# Fitting a minibinder to a dioxygenase LigA domain

One arginine on this target does two jobs in the starting model: it pairs with a binder glutamate and also rests against a binder valine. It belongs to an extradiol ring-cleavage dioxygenase LigAB LigA subunit domain-containing protein from Ktedonobacteria.

The target sequence: MSWKMINRILGLASVNQNFRQQLQRDPRATLEAYGFELTSEELEAICSYASLPFLQFCRRLMEDFGQDETIQ

The starting 93-residue minibinder: SPADRAVNAVADKIEAQANDIAAQINEIISTPLNQEKKKILEKLLKQSEKHLATLRAQKKKAESPKVKERVTLLIVFVLVLINGINLLIEDID

All structures here are computed, and every effect on binding is a judgment from a prediction model's view of the interface, with nothing measured. Each variant is made from the best design so far, called the reference, and compared with it. Mutations are always in the binder.

## The third helix and the target's tail

What does V80→S do in the middle of the binder's third helix? The variant ranks lower. Valine sits against target S14, F54 and C58. Serine keeps the backbone hydrogen bond to target S14 and adds another bond to it, but gives up the packing, which seems to be worth more.

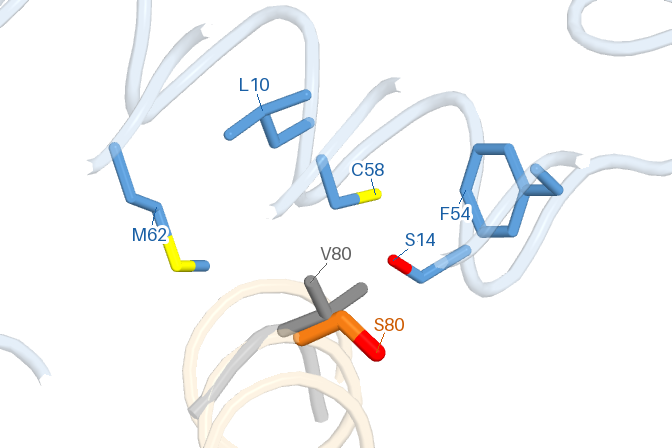
V80→S beside target S14, F54 and C58, with the old side chain gray, the new one orange and target residues blue. In every panel, a dashed line is a polar contact in that particular model; a bond that most other predictions lack is treated as absent in the text.

How about I29→E in the first helix together with R56→L in the second? The modelled interaction gets weaker. Position 29 only grazes target V15 either way. Leucine 56 touches target T70 but cannot make arginine's hydrogen bond to its backbone, and binder K59 loses its bond to the backbone of target I71. A looser hold on the target's tail is a plausible cause, though the mutations are not tested separately.

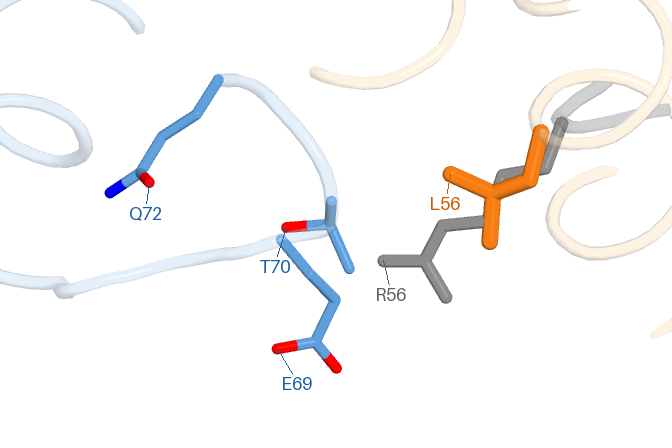
R56→L near target E69, T70 and Q72.

What follows from L73→S in the third helix? It ranks far lower. Leucine only brushes target L55, Q56 and R59, and serine keeps just a faint touch on R59. Binder V80 also loses target F54. Such small changes do not readily explain so large a drop.

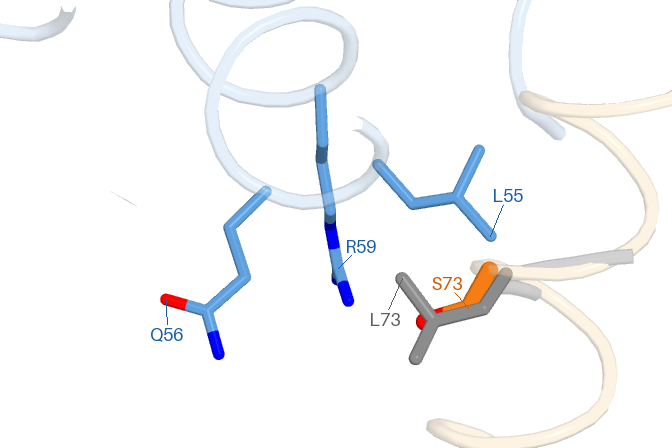
L73→S facing target L55, Q56 and R59.

And T72→M, one residue earlier? This variant underperforms in silico. Methionine settles against target R59 and I71, which threonine scarcely reaches, but binder R56 and K59 lose their hydrogen bonds to the tail. The longer side chain may nudge that segment out of place.

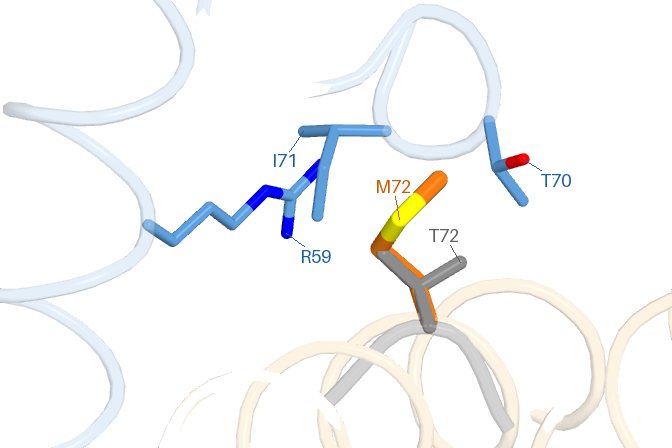
T72→M beside target R59, T70 and I71.

## Along the central packing face

How does F77→I fare? The modelled interaction becomes much weaker. Phenylalanine lies against target L55, whereas the variant cannot be placed reliably on the target. Both side chains are hydrophobic, so the ring's size or flat shape probably matters.

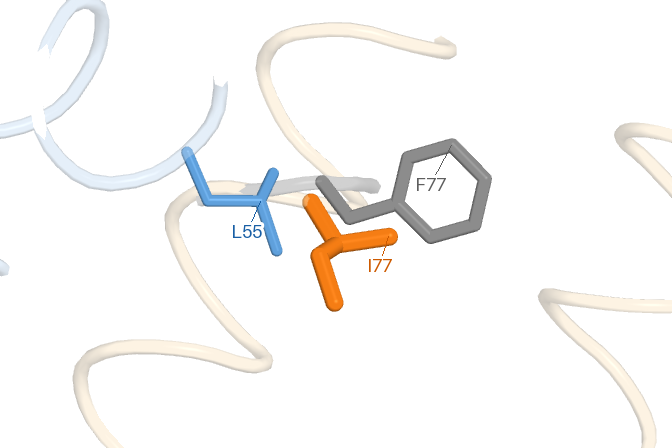
F77→I next to target L55.

What happens with L79→M? It ranks below the reference. Leucine contacts target M62 and T70, while the more flexible methionine shifts to target I71. New contacts form elsewhere with target L55 and Q56, but they apparently do not offset the losses, which include binder K59's bond to the tail and V80's contact with target F54.

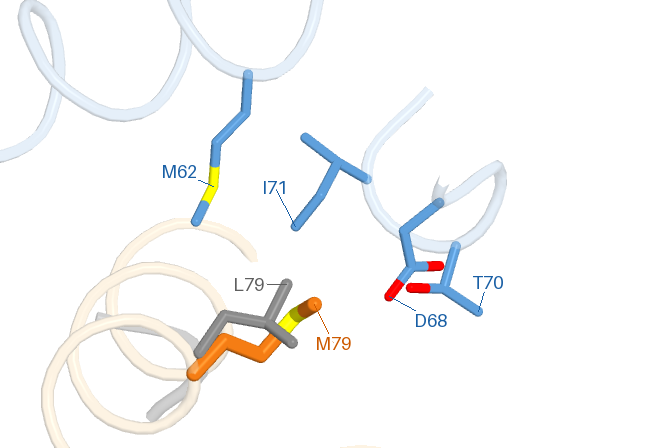
L79→M among target M62, T70 and I71.

What about L79→D at the same spot? It underperforms by a wide margin in silico, with no dependable pose to replace leucine's packing on target M62 and T70. Aspartate is short and negatively charged, likely a poor match for a position near target D68 and E69.

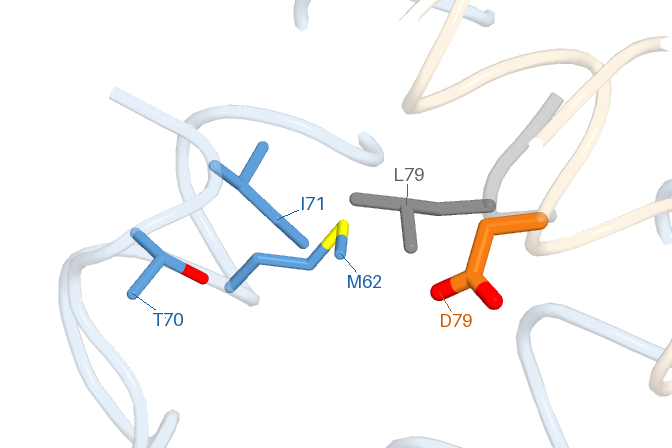
L79→D with target M62, T70 and I71.

Where do L79→Q and V80→R land as a pair? Far below the reference in the ranking. The original residues cover a patch that includes target C58 and M62, and the new contacts are too uncertain to read. A bulky, charged arginine may not fit there, but either mutation could be responsible.

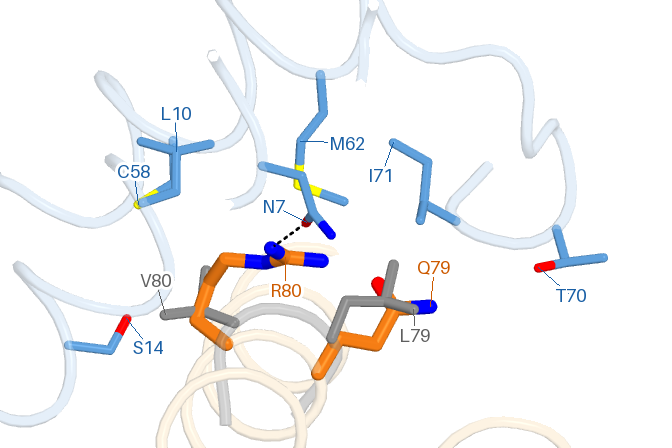
L79→Q and V80→R near target S14, C58, M62 and T70.

What comes of combining V76→L with V80→T? The modelled interaction weakens sharply, and no trustworthy arrangement emerges. Binder V76 normally nestles among target L55, C58, R59, M62 and I71, with V80 a turn away. Leucine adds bulk and threonine adds a hydroxyl, and this snug region may reject either or both.

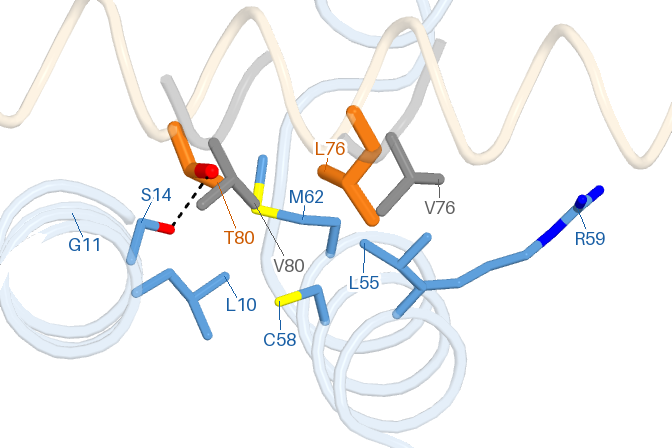
V76→L and V80→T facing target S14, L55, C58, R59 and M62.

How does the interface respond to E69→N plus G84→R? The variant ranks much lower, again without a reliable pose. Asparagine lacks the charge for binder E69's salt bridge to target R59. Arginine adds a charge where glycine lightly meets target G11, S14 and V15. The two effects cannot be separated, and the starting design remains the reference.

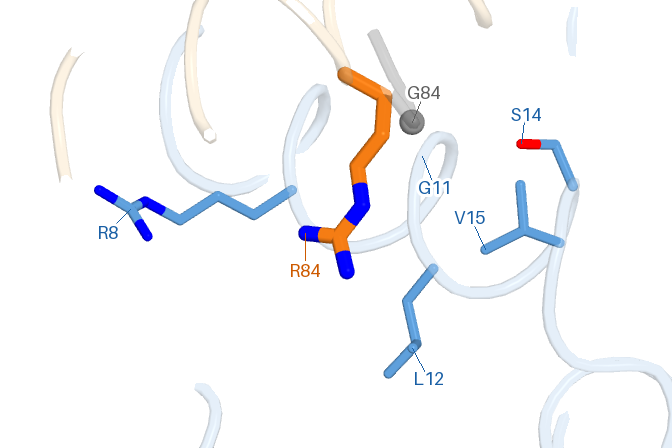
G84→R beside target R8, G11, L12 and V15.

## Around the target's first helix and across the interface

What do N26→F and E90→D do together? They outperform the reference by a large margin in silico. Asparagine 26, in the binder's first helix, has no steady target contact, but phenylalanine lies against target V15 and N16, and binder A22 joins it on V15. The shorter aspartate at 90 loses glutamate's salt bridge to target R8.

The new hydrophobic patch is the likelier source of the gain, although no variant isolates it and contacts shift elsewhere too. Both mutations carry forward into the new reference.

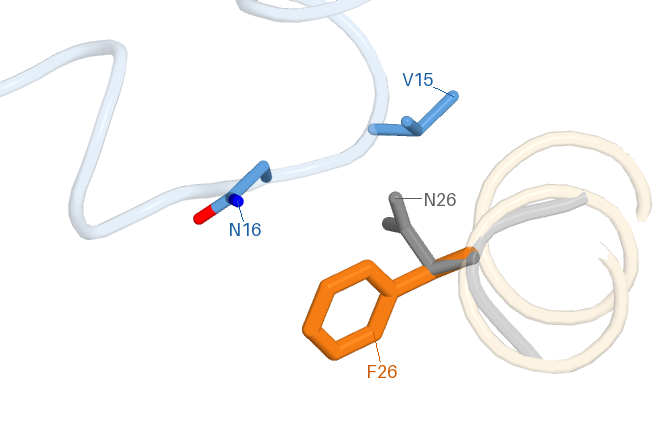
N26→F at target V15 and N16, with the old binder laid onto the new pose.

On this background, what does F77→N do? It ranks far lower. Asparagine still touches target L55, yet binder A22 and F26 lose their hold around target V15. Together with the isoleucine result, this suggests that the ring at 77 helps position the binder as a whole.

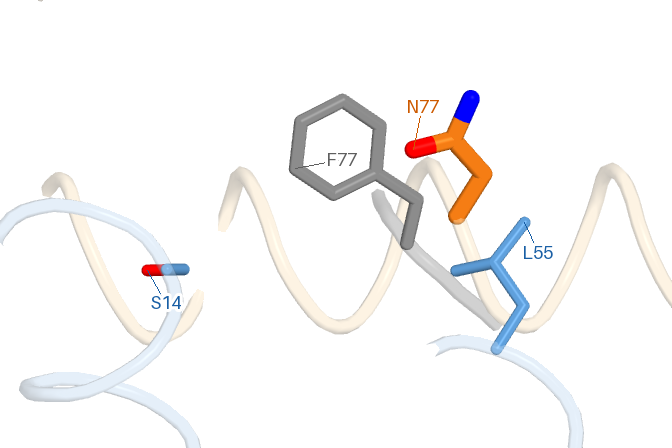
F77→N near target S14 and L55.

How do F26→L and N83→L compare with the reference? The modelled interaction is weaker. Leucine 83 keeps asparagine's contact with target N7 and adds target L10. Leucine 26, however, makes no steady contact, and binder A22 and I25 come away from target V15. Losing that patch may outweigh the added packing, though the pairing hides each mutation's own effect.

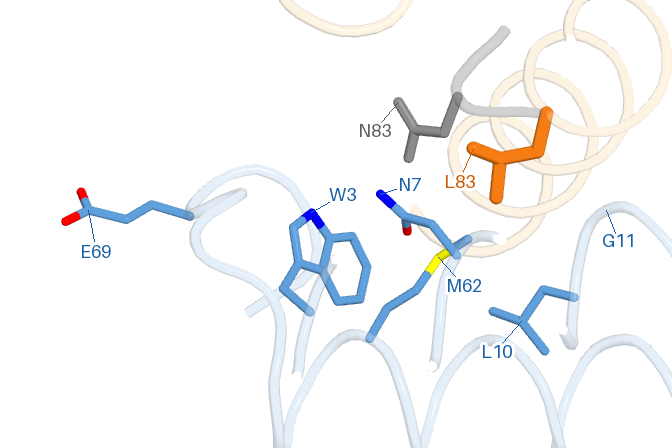
N83→L beside target N7 and L10.

What is the effect of L79→K? The ranking is essentially unchanged, and the reference keeps leucine. Lysine rests on target M62 just as leucine does. Its hydrocarbon stem can plausibly supply that packing, while its positive tip should suit the acidic neighborhood better than aspartate does.

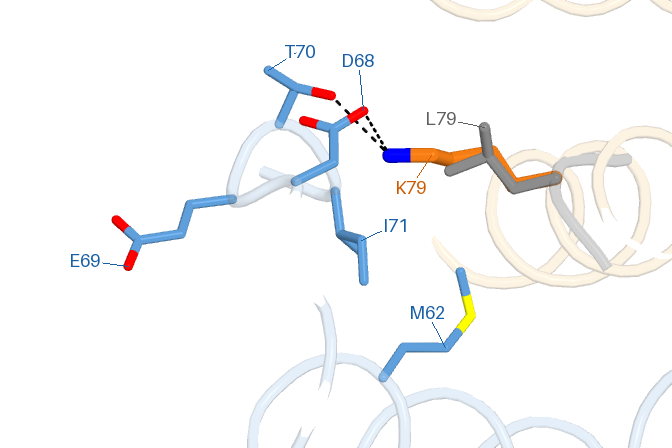
L79→K near target M62, D68 and E69.

What about D91→A, at the end of the third helix? It underperforms heavily in silico. In the reference, D91 forms a salt bridge with target R8, while alanine has no lasting contact. Binder A22 and F26 also lose target V15, so the charge pair may steady this whole side of the interface.

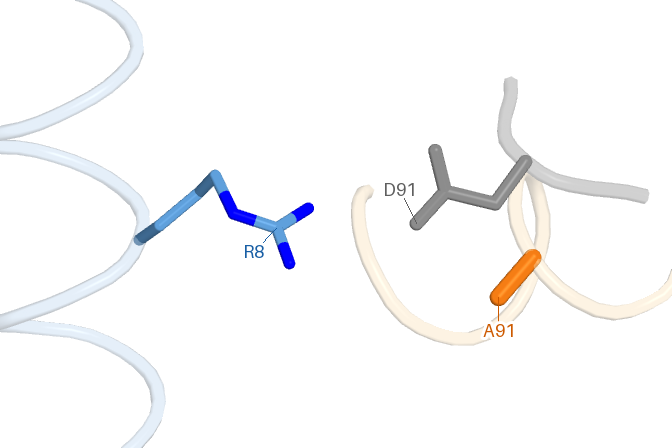
D91→A opposite target R8.

And how does G84→Y turn out? The modelled interaction gets stronger, and this variant becomes the reference. Glycine makes no steady contact here, whereas tyrosine covers target G11, L12 and V15. Because target G11 has no side chain, it probably leaves a shallow hollow that a ring can fill.

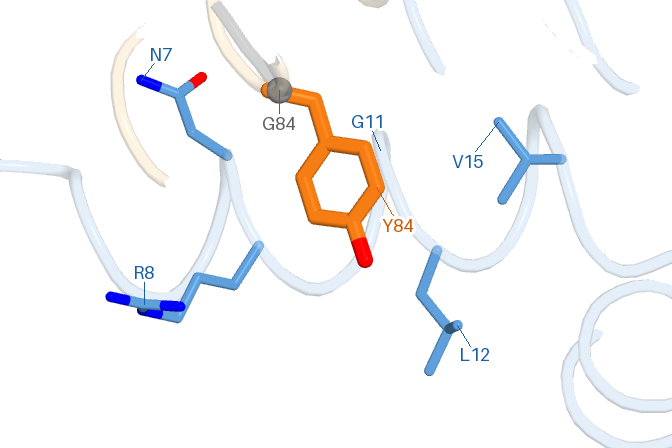
G84→Y against target G11, L12 and V15.

## The whole interface

The best design carries N26→F, G84→Y and E90→D. It ranks far higher than the start, and its interface is predicted with confidence.

Its sequence: SPADRAVNAVADKIEAQANDIAAQIFEIISTPLNQEKKKILEKLLKQSEKHLATLRAQKKKAESPKVKERVTLLIVFVLVLINYINLLIDDID

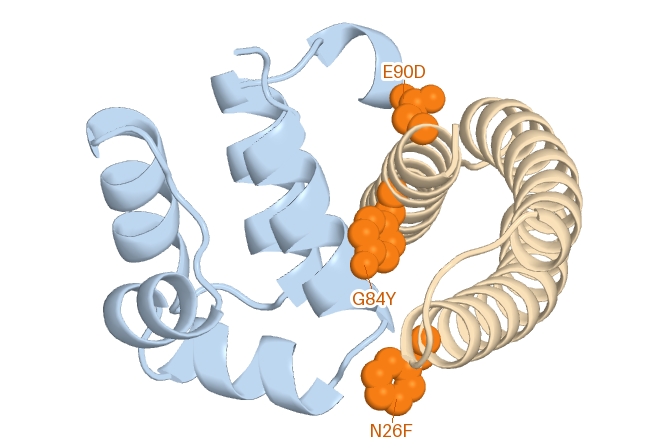
The final complex, with the target pale blue, the binder pale orange and side chains that differ from the start as orange spheres.

The predictions favor a binder whose third helix lays closely fitted hydrophobic side chains against the target surface around L55, C58 and R59: leucine at 73, valines at 76 and 80, and phenylalanine at 77. Position 79 accepts leucine or lysine against target M62. Around target V15, the preferred design has aromatic rings at binder positions 26 and 84. Polar contacts frame this packing, with binder E69 and D91 pairing with target R59 and R8, and binder R56 bonding to the backbone of target T70.

The same predictions argue against serine at 73 or 80, losing the ring at 77, aspartate at 79 and removing the charge at 91. They also disfavor methionine at 72 or 79, where new local packing comes with lost hydrogen bonding to the target's tail.